Client: The target is a helix-turn-helix transcriptional regulator from Erysipelotrichaceae.

Target sequence: MKSPQNVVKGETMNPHEIGVTLRKLRGIRTIKTVAQALGVTESAVANWENGIRIPRDEMKKRIAEYYGVKAGEIFFEE

Starting nanobody, numbered sequentially: QVQLVETGGGLVQPGGSLRLSCTASGFTGRINLATWYRQAPGKQRELVAVILGRGGSTNYTDSVRGRFTISRDNTKNMVYLQMNSLKPEDTAVYYCNVGATDSWGQGTQVTVSS

Predicted structure:
């Protein structure tokens, strides 16, 4: 169990924090637009943003590239 | 409860500069994710800038890239937006947001007009 204030570098962030980050990065783009760009379903994007699922490792890289940030900044504690 | 207060807006001529500040009172922990949005009359609120991660990786919407700079000061729970080379199309109410909060401040009005 990890505390938000005592996080360990390199551990995966919790699904809720990942989801919030992805939703904020998406901005005014629709879920459909992001899903089409990434080659996934709208449900996959929604599930990530709602904290239901974490993207698989290969998809993490593609998401980060799409949003123009580093994958570690979205998906892992630094 | 997090309270967000945006300041620093105002009336400025095209080509001018403004520095916006955002105070995130009550936010616990470090600000790893911070965003600036803007909303012009009759338009949807759009993402302007993001700063993310301990290293502070940044990204910007295309229309402000090279002109705006997002930064933060975790010792003061502050987020900033330096806006240079302002254009009339930058006229909007600017809002900040931090972390996972759903709270919004009143925003700060930026008006770029000759």
């Amino acid at each position: 169990m990890k505390s938000p204030q005592n996080v360990v570098k390199g551990e995966t962030m919790n699904p809720h924090e990942i989801g919030v980050t992805l939703r904020k990065l998406r901005g005014i783009r629709t879920i459909k637009t992001v899903a089409q760009a990434l080659g996934v379903t709208e449900s996959a994007v929604a599930n990530w943003e709602n904290g239901i699922r974490i993207p698989r490792d290969e998809m993490k890289k593609r998401i980060a590239e799409y949003y123009g940030v580093k994958a570690g900044e979205i998906f892992f504690e630094e | 409860q997090v309270q967000l207060v945006e300041t620093g807006g105002g009336l400025v001529q095209p080509g001018g500069s403004l520095r916006l500040s955002c105070t995130a009172s009550g936010f616990t922990g470090r600000i790893n994710l911070a965003t600036w949005y803007r909303q012009a009359p009759g338009k949807q609120r759009e993402l302007v800038a993001v700063i993310l991660g301990r290293g502070g990786s940044t990204n910007y919407t295309d229309s402000v890239r090279g002109r705006f700079t997002i930064s933060r000061d975790n010792t003061k729970n502050m987020v900033y937006l330096q806006m240079n080379s302002l254009k009339p199309e930058d006229t909007a109410v600017y809002y900040c947001n931090v972390g996972a909060t759903d709270s919004w401040g009143q925003g700060t009005q930026v008006t770029v007009s000759s």

All structures and outcomes here are computed, not measured, and real binding may differ.

The first mutant combines S57→R and A100→Y. In CDR2, S57 hydrogen-bonds to target E73 through side chain and backbone; in CDR3, A100 rests against target V20. Is the predicted association less stable?

Consultant: No, it is about the same, so the starting design remains the template. R57 forms a salt bridge with E73 but sits near the target's positive K70, while Y100 reaches target E17 as well as V20. The pose shifts, and gains and losses may cancel.

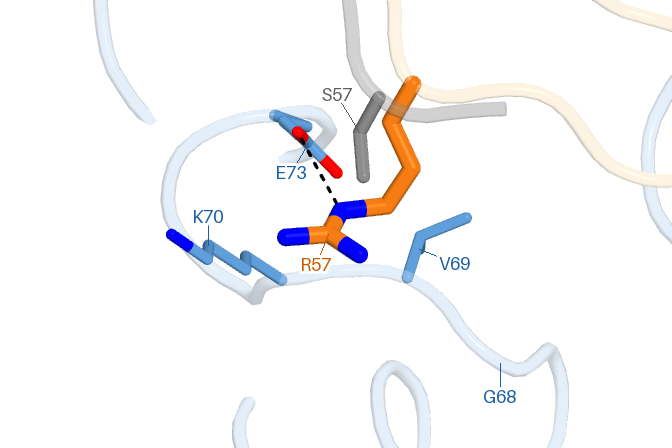
S57→R near target K70 and E73, with the old side chain gray, the new one orange and target residues blue. Here and below, any dashes link polar atoms that lie close in one sampled model; the description keeps to bonds found in a majority of the models.

Client: Is predicted binding enhanced by T28→Y with G99→S? T28 in CDR1 has no steady contact, and the G99 backbone hydrogen-bonds to target K24.

Consultant: No, diminished, and no reliable pose emerges. A side chain at 99 might disturb the backbone shape that meets K24, though either mutation could be responsible.

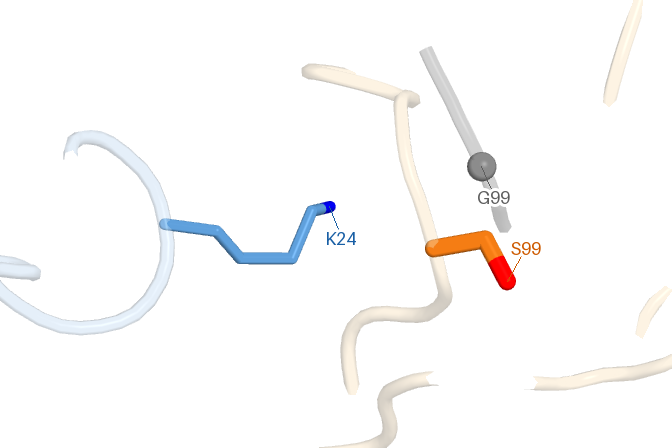
G99→S beside target K24.

Client: How would you classify the effect of G53→E with N97→D? G53 grazes target E73 and E78, and N97 in CDR3 hydrogen-bonds to target K24.

Consultant: Predicted binding decreases, and the binder's placement is uncertain. Aspartate could in principle pair with K24, but a glutamate at 53 may be repelled by its two acidic neighbours.

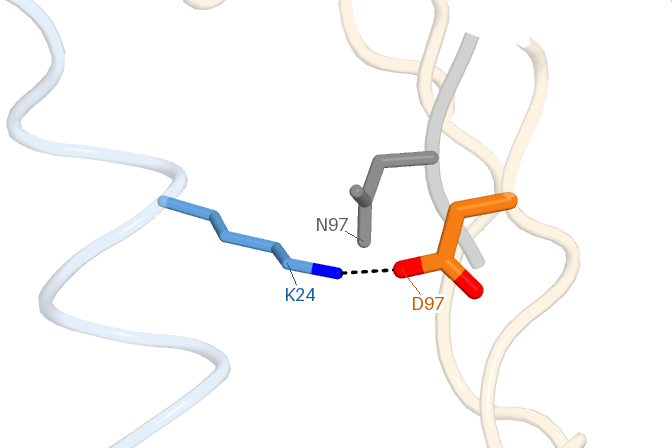
N97→D beside target K24.

Client: Do L52→H and S57→I destabilize the modelled complex? L52 in CDR2 lies against target T21, V69, E73 and I74, and S57 bonds to E73.

Consultant: Yes, it becomes less stable, with no dependable pose. Histidine may suit that largely nonpolar patch poorly, and isoleucine lacks serine's hydrogen-bonding hydroxyl.

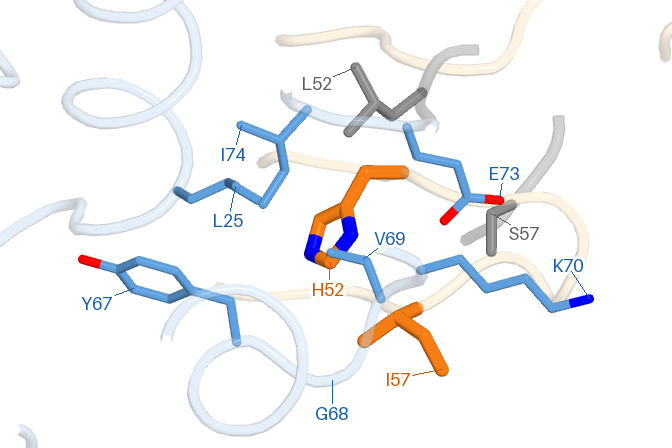
L52→H and S57→I among target L25, V69, E73 and I74.

Client: Does G29→A with N97→L enhance predicted binding? G29 has no lasting contact, while N97 bonds to target K24.

Consultant: No, it diminishes it, and the pose is unresolved. Leucine cannot accept a hydrogen bond from lysine, a plausible cause, although alanine could also alter CDR1.

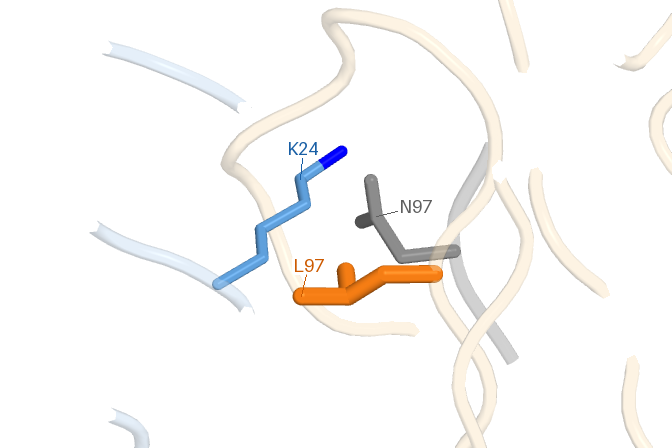
N97→L beside target K24.

Client: Where do R30→Y and N32→R fall: increased, decreased or unchanged? Neither original CDR1 residue touches the target consistently.

Consultant: Predicted binding increases, and this mutant becomes the template. R32 hydrogen-bonds to the backbone of target E73, although binder R54 loses a bond to the backbone of target E78. Y30 makes no steady contact, so arginine's longer reach is the likelier explanation, but the two are not separated.

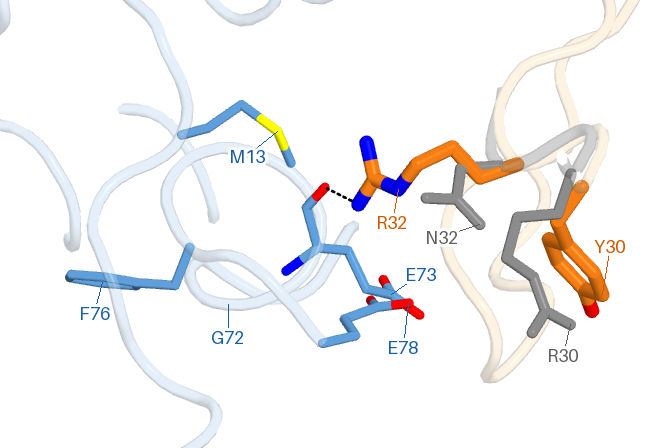
N32→R and R30→Y, with target G72, E73, F76 and E78.

Client: Does S57→V alone make the predicted association less stable? S57 still has both its hydrogen bonds to target E73.

Consultant: Yes, less stable. V57 leans on target V69 and E73, but both bonds disappear. In this template, the nonpolar contact apparently cannot repay their loss.

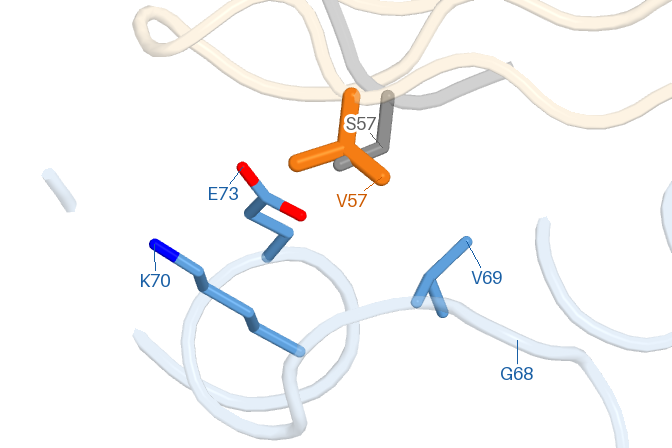
S57→V near target V69 and E73.

Client: Is modelled binding enhanced by L52→R, G99→Q and A100→G? L52 touches target T21, V69 and E73, G99 bonds to K24, and A100 meets V20.

Consultant: No, it is greatly diminished, without a credible pose. Charge enters a leucine's site, CDR3 gains bulk at 99, and the methyl facing V20 goes. Any of these could contribute.

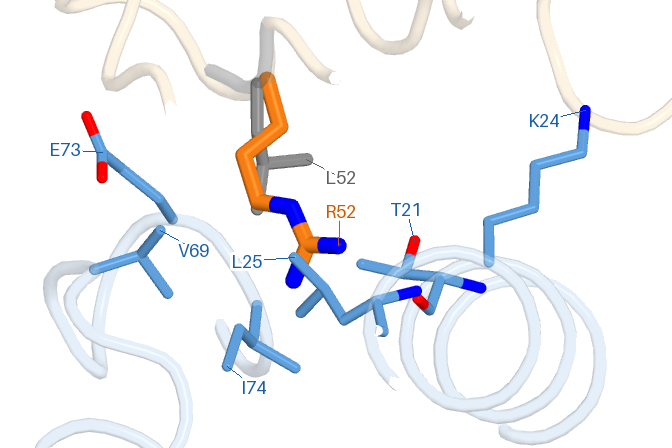
L52→R overlaid on the template's pose, near target T21, L25, V69 and E73.

Client: How do you classify G53→V with V98→N? G53 only brushes target E73 and E78, as V98 does target K24.

Consultant: A large predicted decrease, with no settled placement. Such light contacts do not explain it. Perhaps the loops need glycine's flexibility or valine's support to hold their shape.

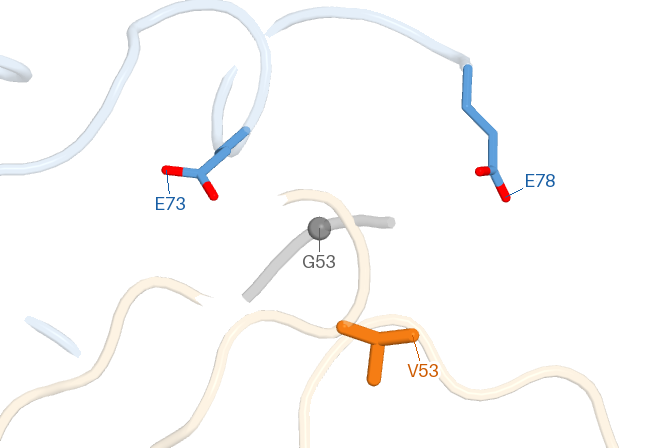
G53→V near target E73 and E78.

Client: Do L52→P, S57→D and N97→L lower the computed stability? L52 lies against target T21, V69 and E73, S57 bonds to E73, and N97 to K24.

Consultant: Yes, sharply, and the pose is unreliable. Proline may distort CDR2, aspartate may repel E73, and leucine cannot keep the K24 bond.

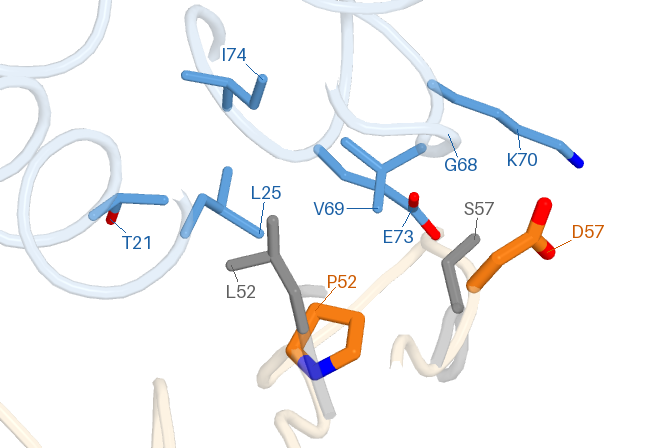
L52→P and S57→D overlaid on the template's pose, near target T21, V69 and E73.

Client: Is predicted binding enhanced by R32→S, G56→A and S57→F? R32 bonds to the backbone of target E73, G56 skims that residue, and S57 bonds to it too.

Consultant: No, it falls steeply, leaving no trustworthy pose. Serine is probably too short to replace R32, and phenylalanine has no hydroxyl, so two holds on E73 may vanish together.

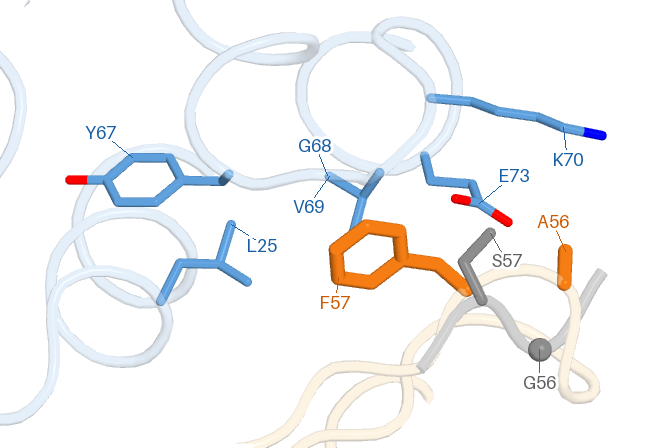
S57→F and G56→A overlaid on the template's pose, near target V69, K70 and E73.

Client: How would you class A100→Y alone? The alanine touches only target V20.

Consultant: As a large predicted increase, making this the template. Y100 covers E17 and V20, so its ring probably fills helix surface beyond alanine's reach. Binder R32 also gains bonds to the backbones of target G72 and F76 and contact with E78, while binder V50 leaves target L25. In the first mutant, S57→R may have masked this benefit, though that template differed.

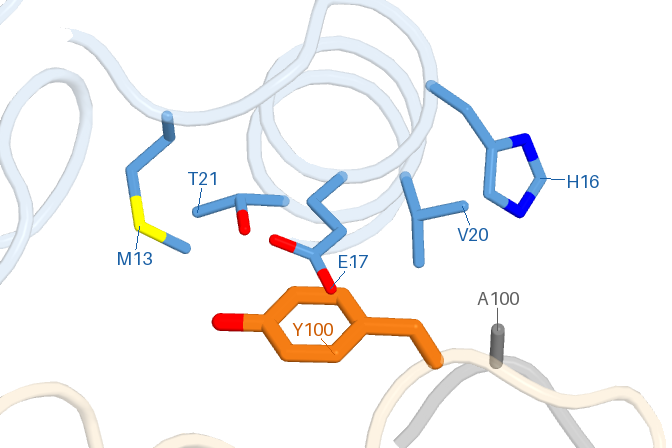
A100→Y with target M13, H16, E17 and V20.

Client: Do L52→H, S57→A and Y100→A make the modelled association less stable? L52 now touches target T21 and E73, S57 touches V69 and bonds to E73, and Y100 covers E17 and V20.

Consultant: Yes, much less stable, with no convincing pose. Undoing the helpful tyrosine probably costs a good deal, and the CDR2 mutations may add to that.

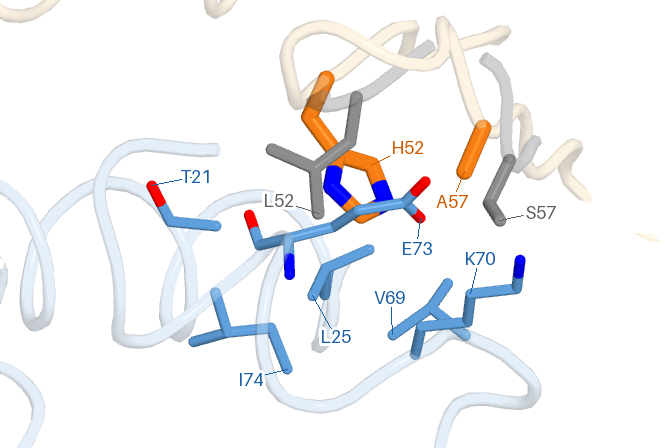
L52→H and S57→A near target T21, V69 and E73.

Client: Does F27→V with L33→D enhance computed binding? In CDR1, F27 has no stable contact, and L33 lies against target K24.

Consultant: No, it is strongly diminished, and placement is uncertain. Lysine's hydrocarbon stem may need a nonpolar neighbour here more than an opposite charge. Shrinking F27 could also unsettle the loop.

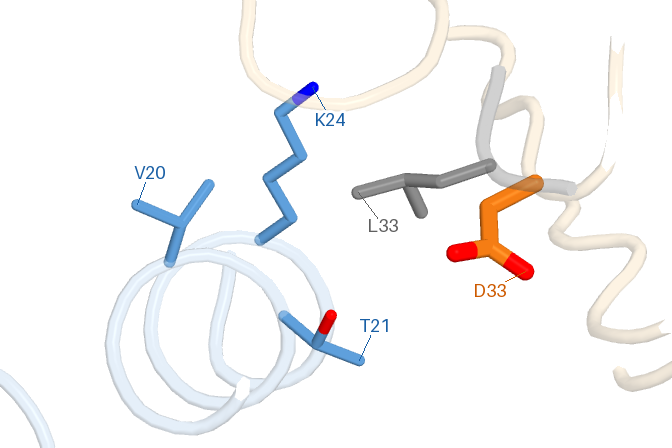
L33→D near target V20, T21 and K24.

Client: What is the verdict on Y30→R, G56→A and S57→R? Y30 has no steady contact, G56 grazes target E73, and S57 touches V69 and bonds to E73.

Consultant: Predicted binding decreases. R30 forms a salt bridge with target E78 and R57 with E73, while Y100 gains a backbone bond to target H16. However, serine's bonds are gone, A56 has no steady contact, and R57 again approaches K70. Those costs may outweigh the new salt bridges.

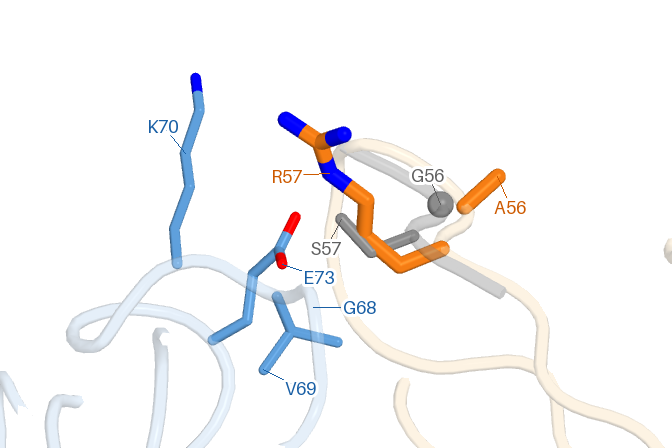
S57→R and G56→A near target V69, K70 and E73.

Client: Do V50→I, G55→R and S57→V make the predicted association less stable? In CDR2, V50 touches target K24, G55 skims E73, and S57 touches V69 and bonds to E73.

Consultant: No, it becomes more stable, and this mutant is carried forward. I50 reaches target L25 as well as K24, R55 forms a salt bridge with E73 despite lying against K70, and V57 rests on V69. Binder L52 also gains L25, and Y100 gains M13 and a bond to H16, while binder N59 loses its bond to target Y67.

Since S57→V alone hurt an earlier template, the gain probably depends on I50, R55 or both. R55 may take over serine's hold on E73.

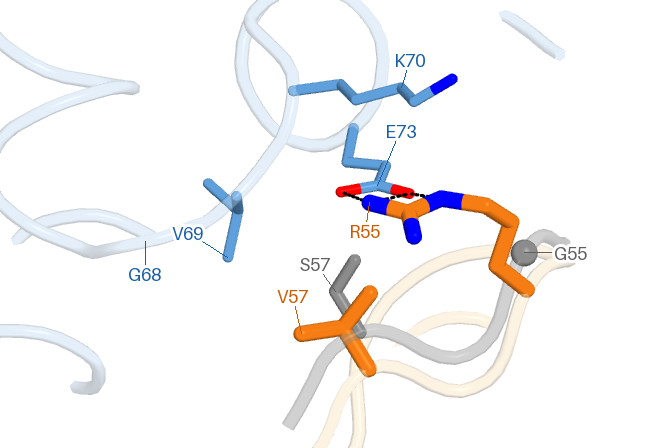
S57→V and G55→R near target V69, K70 and E73.

Client: Which design is best overall?

Consultant: That last mutant, predicted to bind far better than the start, with a confidently modelled interface. It carries R30→Y, N32→R, V50→I, G55→R, S57→V and A100→Y.

Final sequence: QVQLVETGGGLVQPGGSLRLSCTASGFTGYIRLATWYRQAPGKQRELVAIILGRRGVTNYTDSVRGRFTISRDNTKNMVYLQMNSLKPEDTAVYYCNVGYTDSWGQGTQVTVSS

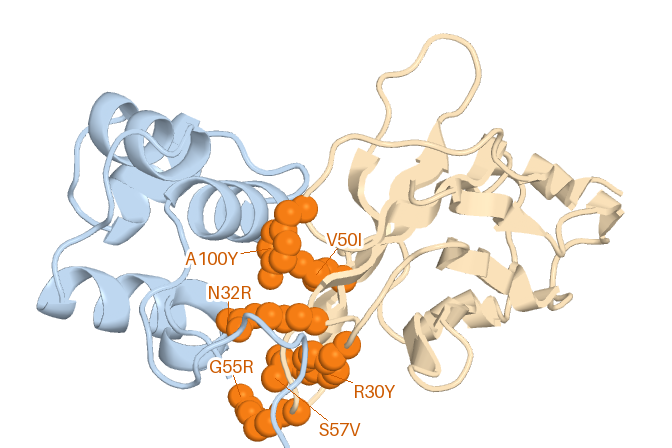
The final complex, with the target pale blue, the binder pale orange and side chains that differ from the start as orange spheres.

Client: What does this target want from a binder?

Consultant: The predictions favor an aromatic ring at binder position 100, against target M13, E17 and V20; tyrosine there is the only gain shown by a single mutation. They also favor nonpolar side chains at 33, 50 and 52, covering target T21, K24 and L25, with N97 hydrogen-bonding to K24.

The target's acidic C-terminal stretch appears to suit arginine. Binder R32 bonds to the backbones of G72, E73 and F76 and pairs with E78, which R54 also holds. E73 seems to need a polar partner in CDR2, either S57 or R55 alongside V57.

The predictions argue against removing that partner without a replacement, adding acids near E73 and E78, or replacing L33, L52, G53, N97 or G99. Most of these warnings come from combined mutations, so the blame on any one position remains tentative.